A lysine one residue from the C-terminus marks the binding site on the target, a 4Fe-4S ferredoxin iron-sulfur binding domain protein. The binder is an antibody Fv, numbered sequentially along each chain. All structures and outcomes are computed predictions, and experiments might show otherwise.

Target: MSHVVIDKDKCKACYLCISECPKKLLKISSETNSLGNHTVVFEDPDNECLGCAMCALRCPDLAITEVYKG

Starting Fv: VH: EVQLVESGGGVVQPGGSLRLSCAASGFTFDDYGMHWVRQAPGKGLEWVSVISFSSYYIYYADSVKGRFSISRDDSKNSLYLQMNSLRTEDTALYYCAKEIDPAPDGRINLSLAMGVWGQGTTVTVSS VL: QSVLTQPPSASGTPGQRVTISCSGSSSNIGRYGVNWYQQLPGTAPKLLIYSNNKRPSGVPDRFSGSKSGTSASLAISGLQSEDEADYYCAALDSDLDTVFGGGTKLTVL

In silico complex, binder last:
């Protein structure tokens, strides 16, 4: 199944990845990381991820470290 | 096995139009991003455009924005480049290129390397 | 000026080791890494190295790549006459365009 891997401690909460996902699978977490930021989480209960990598490519902090296409 | 064959090149006057085609075979075409890259005579490589699988993502070099349009027809395993308002500086050999395969576990190469290239089709824009 | 800077030429004799540099920035090589393409005279480019240092199937291990910060290097050991070609580095930039270096013409003396 297509999915992404997020290193929450690299996320600086710019949220560019949220707007880049055509399936809107990236959400703002209620928890904070070690930098005090509300990080991005990947939530895909219906298996809608395309594996397009746009979220990873757009992240200026490289917080989305892996993309898998299934 | 994997083959990309470009066609549609020719000689055209400035301001004219051409449509390039790239016929793909030997792979599942609709799973891959595809690129156009050009090379003016005696010059280096210049990236022109990319279209992702499912066309969710299309980008152009600044030098061609507003004049060129990339598209794909997955049912025909074909990539296209519509070139309008052609200029003499568009004279080049135009290649299509396929992005490399994911790793066996499905992990995508985030450098988006172009793993297979066609032999190119020549476009000459002259008065 | 090319976004990625390469020397316009390089040379070596058979059996020697040659390196070709590629200088970029934090917005391209530093962020997305580098790929290398070989273009033999009169032919289409061929992918030689991807993701800084990985070789596709069929590329001999005498070709190697490395990255340090915003710069990259292609090394060719055991230089052979058939290695005479143009070599291009390439990277994504922050606009997700691919940018190429200006190319390096390698002459085997």

Initially, the heavy-chain loops meet that lysine, target Lys69, and neighbouring nonpolar residues, while the light-chain loops contact target Leu57, Arg58, Pro60 and Leu62. Each mutant is compared with the parent sequence, meaning the best design so far.

## Mutant 1

Heavy-chain Y59W with heavy-chain G106S appears strongly detrimental to predicted binding. In the parent sequence, heavy-chain Tyr59 hydrogen-bonds to and rests against target Arg58, while heavy-chain Gly106 pairs its backbone with that of target Lys69. Added bulk could disturb either site, but the mutant has no reliable bound structure to show which.

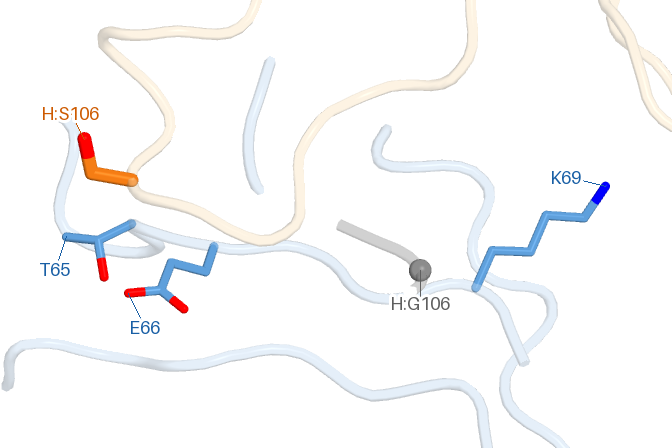
Heavy-chain G106S overlaid on the parent pose, with the old residue gray, the new one orange and target Thr65, Glu66 and Lys69 blue. Only one of the repeated predictions is pictured each time, with dashes for its possible hydrogen bonds; some don't hold up in repeat predictions, and the text doesn't count them.

## Mutant 2

The binding prediction for heavy-chain G106D with light-chain S94D is a large loss. The glycine bonded to target Lys69 is again replaced, whereas light-chain Ser94 only grazes target Arg58. The mutant cannot be placed with confidence, so suspicion of the glycine mutation remains an inference.

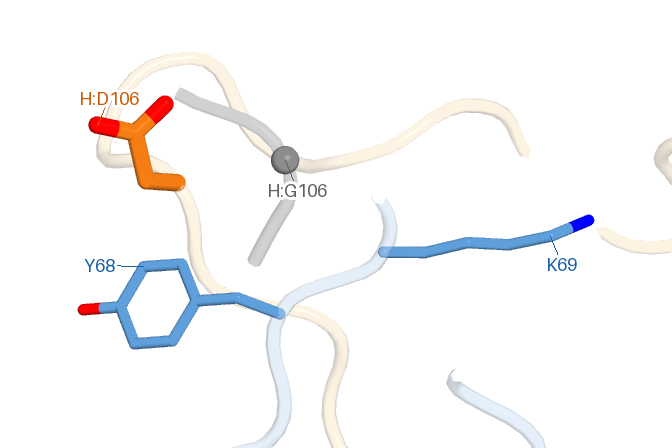
Heavy-chain G106D overlaid on the parent pose, near target Tyr68 and Lys69.

## Mutant 3

Modelled binding by the heavy-chain I58T/I108Y mutant trails that of the parent sequence. Heavy-chain Ile58 has no persistent target contact, but heavy-chain Ile108 pairs backbones with target Val67 and lies against Val67 and Lys69. A tyrosine ring may be too large there, although the new pose is uncertain and neither mutation is isolated.

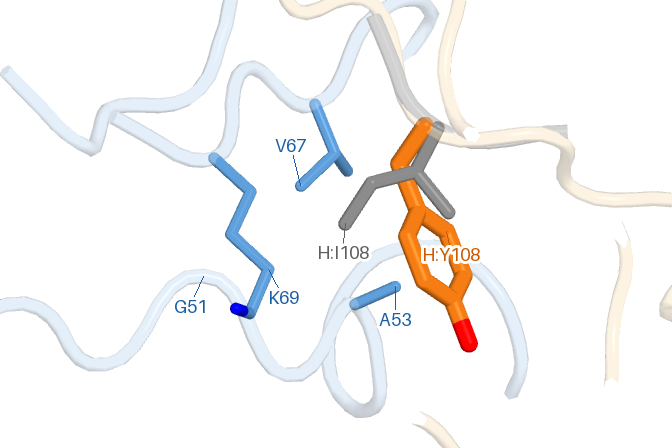
Heavy-chain I108Y among target Gly51, Ala53, Val67 and Lys69.

## Mutant 4

Together, heavy-chain F53L and light-chain S94T raise predicted affinity. Heavy-chain Phe53 touches target Leu50, Gly51, Cys52 and Lys69, whereas leucine keeps only Leu50 and Cys52. Light-chain Thr94, like serine, merely brushes target Arg58.

Elsewhere, heavy-chain Asp31 gains packing against target Lys69, and heavy-chain Tyr57 and light-chain Arg31 gain hydrogen bonds to the target backbone at Glu20 and Pro60, respectively. The smaller leucine may let the Fv settle better, though credit cannot be divided. Both mutations are carried forward.

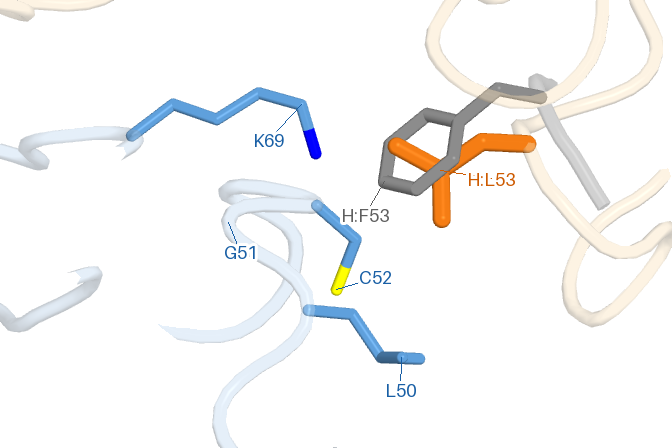
Heavy-chain F53L beside target Leu50, Gly51, Cys52 and Lys69.

## Mutant 5

For heavy-chain D105P with heavy-chain L110I, the computed effect is highly unfavorable for binding. Heavy-chain Asp105 scarcely reaches target Tyr68, while heavy-chain Leu110 sits against target Ala56, Leu57 and Val67. No dependable pose emerges. Proline could constrain the CDR-H3 loop, and isoleucine could alter its nonpolar fit.

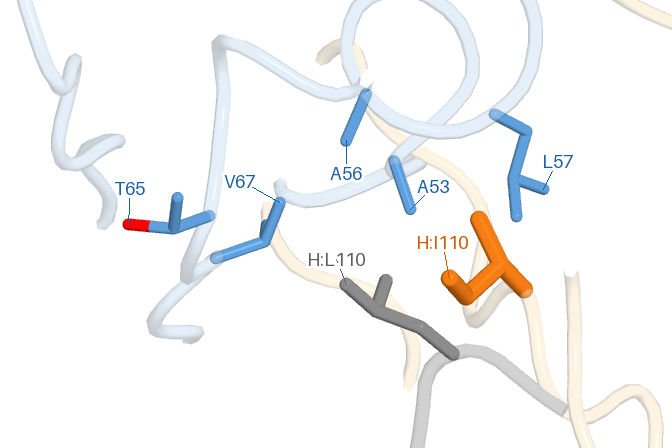
Heavy-chain L110I overlaid on the parent pose, near target Ala56, Leu57 and Val67.

## Mutant 6

Heavy-chain D31Y with heavy-chain G106V appears severely detrimental to modelled binding. Both original residues engage target Lys69, the aspartate through a salt bridge and packing, the glycine through its backbone. Tyrosine removes the charge and valine restricts the backbone, so either could contribute. The bound arrangement is unresolved.

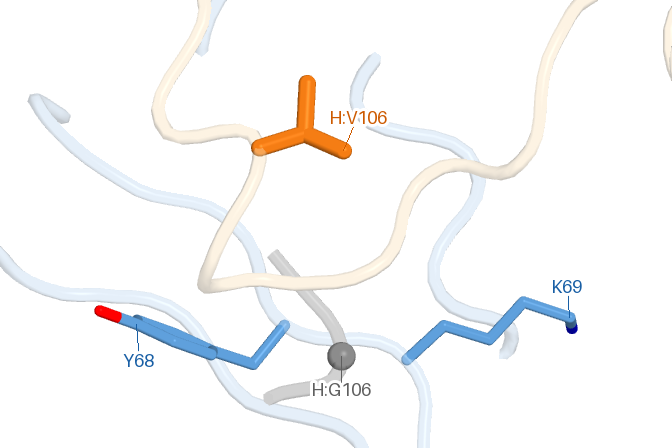
Heavy-chain G106V overlaid on the parent pose, near target Tyr68 and Lys69.

## Mutant 7

The binding prediction for heavy-chain L110I alone is a large loss. Isoleucine keeps the contact with target Leu57 but loses Ala56 and Val67. The two side chains are equal in size and both nonpolar, which points to shape: branching nearer the backbone probably keeps isoleucine from filling this patch. This mutation could suffice to explain mutant 5.

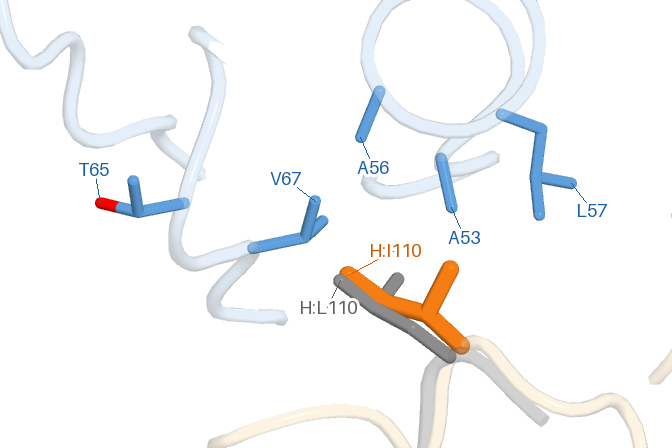
Heavy-chain L110I beside target Ala56, Leu57 and Val67.

## Mutant 8

Predicted binding by the heavy-chain G106F mutant falls far behind that of the parent sequence. Phenylalanine contacts target Ala53, Glu66 and Val67, but its backbone hydrogen bond goes to target Thr65 instead of Lys69. The loop seemingly shifts to accommodate the ring, and the added packing does not compensate. Every replacement tried here is consistent with a need for glycine's small size or backbone freedom.

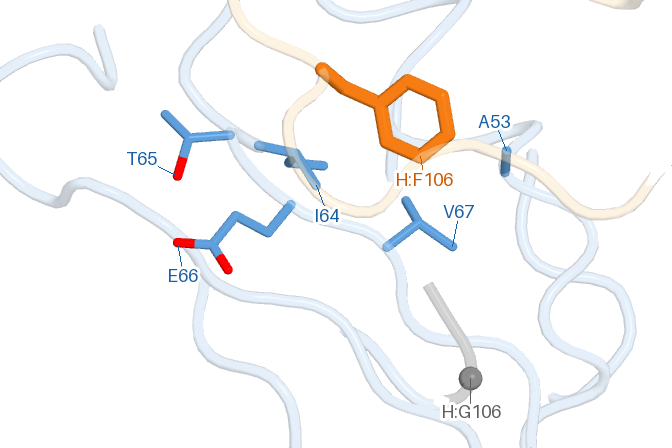
Heavy-chain G106F near target Ala53, Thr65, Glu66 and Val67, with the parent overlaid on the new pose.

## Mutant 9

In combination, heavy-chain I100L and I108V increase computed affinity. Heavy-chain position 100 makes no lasting target contact before or after. Heavy-chain Val108 preserves the backbone bond to target Val67 and the packing with Val67 and Lys69, and adds Tyr68.

Heavy-chain Arg107 gains a salt bridge to target Glu66, and heavy-chain Pro102 now meets target Lys69. Heavy-chain Asp31 trades its salt bridge and packing with that lysine for a backbone hydrogen bond. Compact, strand-favoring valine may suit pairing with this target strand, though an indirect contribution from I100L is possible. Both mutations are kept.

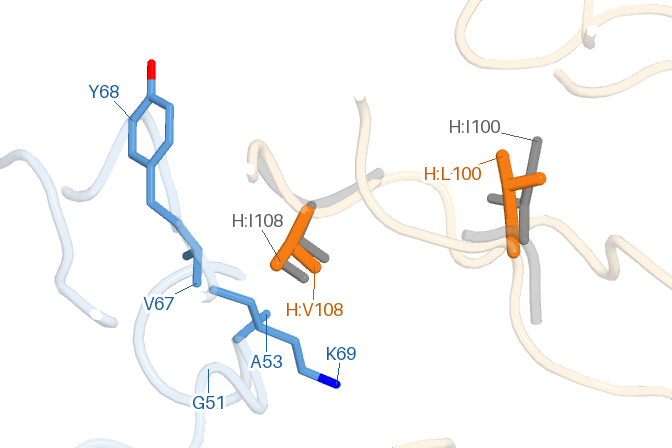
Heavy-chain I108V and I100L, with target Val67, Tyr68 and Lys69.

## Mutant 10

For light-chain D95S with light-chain D97Q, the expected effect on binding is about neutral. Neither position holds a target contact in either form, which plausibly explains why losing the charges is tolerated. The parent sequence stays unchanged.

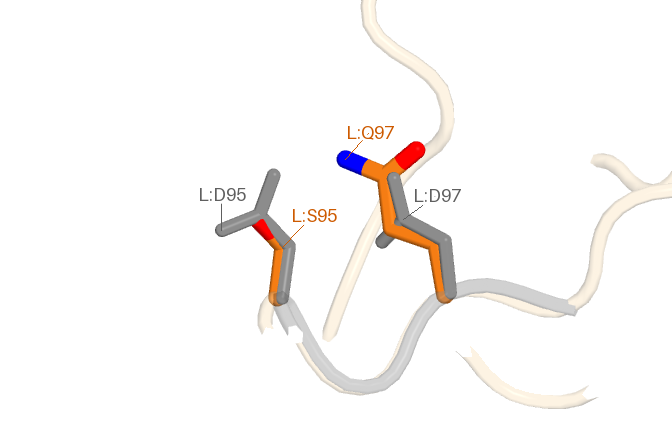
Light-chain D95S and D97Q, with no target residue near enough to draw.

## Mutant 11

Heavy-chain D105N with light-chain D97Q appears very damaging to predicted binding. Heavy-chain Asp105 only skims target Tyr68, light-chain Asp97 has no stable target contact, and the mutant lacks a trustworthy pose. The tolerance of D97Q in mutant 10 suggests that D105N is responsible.

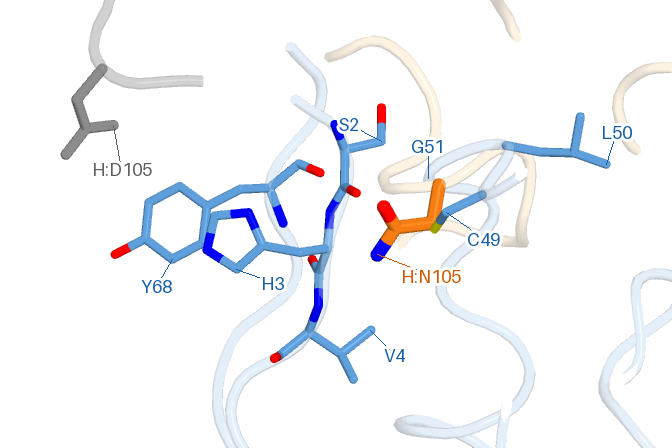
Heavy-chain D105N overlaid on the parent pose, near target His3, Leu50 and Tyr68.

## Mutant 12

The binding prediction for heavy-chain D105N alone is a large loss. Again no reliable complex results, and the original marginal contact with target Tyr68 does not explain the drop. Because asparagine is nearly the same size as aspartate, the charge may matter, perhaps in holding the loop's shape.

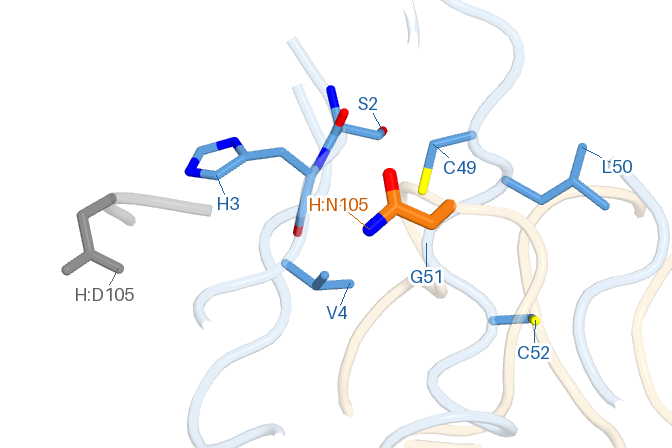
Heavy-chain D105N overlaid on the parent pose, near target His3, Leu50 and Cys52.

## Mutant 13

Modelled binding by the heavy-chain Y57N mutant surpasses that of the parent sequence. Asparagine retains tyrosine's hydrogen bond to the backbone of target Glu20 and its contact with target Met54, and adds a bond to the Glu20 side chain.

Heavy-chain Ser52 now touches target Met54, and heavy-chain Tyr56 leaves target Leu50 to lie against Glu20 and bond to the Ser19 backbone. Heavy-chain Val108 loses target Tyr68. The short amide probably lets CDR-H2 draw nearer to the target helix bearing Ser19 and Glu20. Y57N is carried forward.

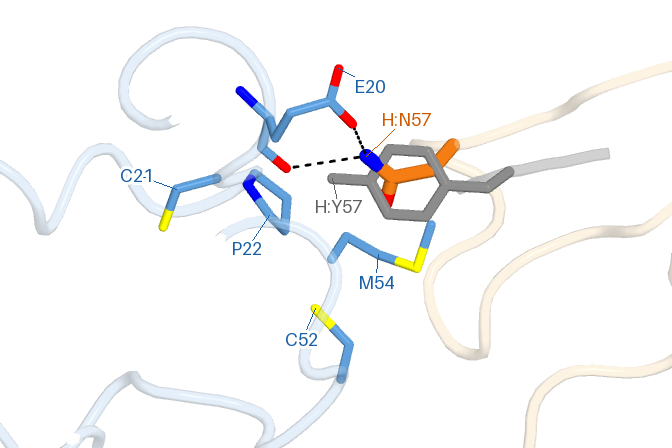
Heavy-chain Y57N beside target Glu20, Pro22 and Met54.

## Mutant 14

Together, heavy-chain Y59E and R107G sharply lower predicted affinity. In the parent sequence, heavy-chain Tyr59 hydrogen-bonds to target Glu20 and Arg58 and rests on Met54. Heavy-chain Arg107 forms a salt bridge with target Glu66 and both hydrogen-bonds to and lies against Tyr68.

The mutant adopts a different pose, in which the new glutamate just reaches target Lys24 and the new glycine grazes target Lys69. Repulsion from target Glu20 and removal of the arginine side chain are both plausible causes.

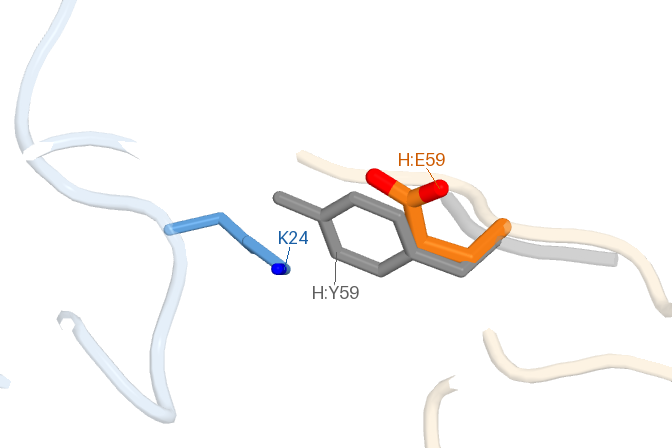
Heavy-chain Y59E near target Lys24, with the parent overlaid on the new pose.

## Mutant 15

For heavy-chain Y59A, the computed effect is strongly unfavorable for binding. Alanine keeps none of tyrosine's contacts with target Glu20, Met54 and Arg58, and light-chain Leu96 also loses target Arg58. The position seems to need a ring and hydroxyl together, consistent with the losses in the double mutants containing tryptophan or glutamate here.

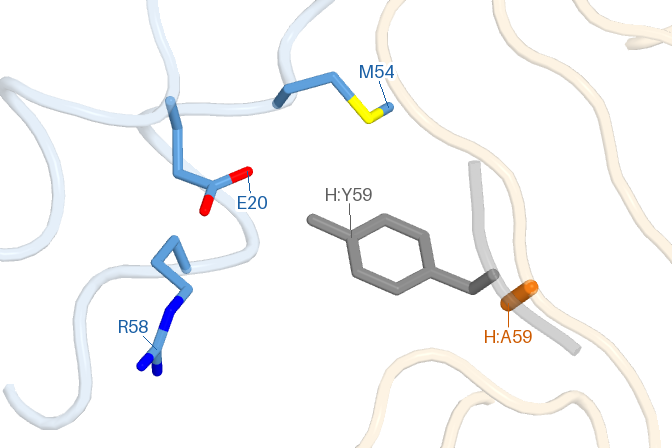
Heavy-chain Y59A beside target Glu20, Met54 and Arg58.

## Final design

Mutant 13 is the best overall, with predicted binding far better than that of the starting Fv and a confidently modelled interface. It carries heavy-chain F53L, Y57N, I100L and I108V, and light-chain S94T.

Final Fv: VH: EVQLVESGGGVVQPGGSLRLSCAASGFTFDDYGMHWVRQAPGKGLEWVSVISLSSYNIYYADSVKGRFSISRDDSKNSLYLQMNSLRTEDTALYYCAKELDPAPDGRVNLSLAMGVWGQGTTVTVSS VL: QSVLTQPPSASGTPGQRVTISCSGSSSNIGRYGVNWYQQLPGTAPKLLIYSNNKRPSGVPDRFSGSKSGTSASLAISGLQSEDEADYYCAALDTDLDTVFGGGTKLTVL

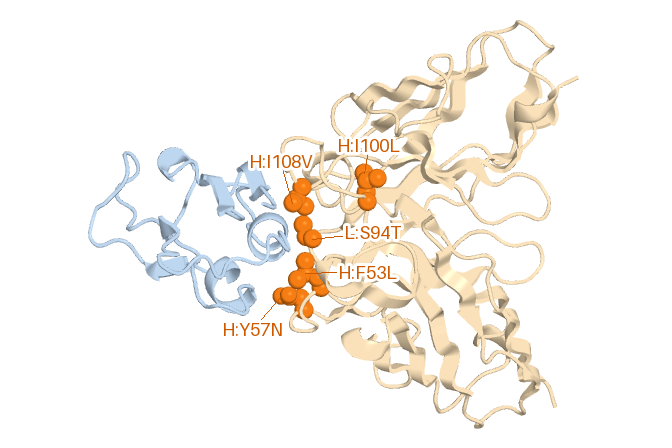
The final complex, with the target pale blue, the binder pale orange and side chains that differ from the start as orange spheres.

The predictions favor a CDR-H3 that pairs its backbone with the target's C-terminal segment at Val67 and Lys69, using glycine at heavy-chain 106 and a compact aliphatic residue at 108. They also favor leucine at heavy-chain 110 for the nonpolar patch of target Ala56, Leu57 and Val67, and aspartate at heavy-chain 105 despite its minimal contact. Heavy-chain Arg107 complements target Glu66 and Tyr68, although its contribution is not isolated.

In CDR-H2, the favored residues are heavy-chain Tyr59, linking target Glu20 and Arg58, a short amide at heavy-chain 57 facing Glu20, and probably leucine at heavy-chain 53 against target Leu50 and Cys52. Light-chain Arg31, Tyr32, Leu92 and Leu96, none of them varied, complete the interface around target Leu57 and Pro60.

The predictions disfavor replacing heavy-chain Gly106 or Tyr59 and, less certainly, placing a bulky ring at heavy-chain 108. Even the seemingly conservative heavy-chain L110I and D105N carry large predicted costs.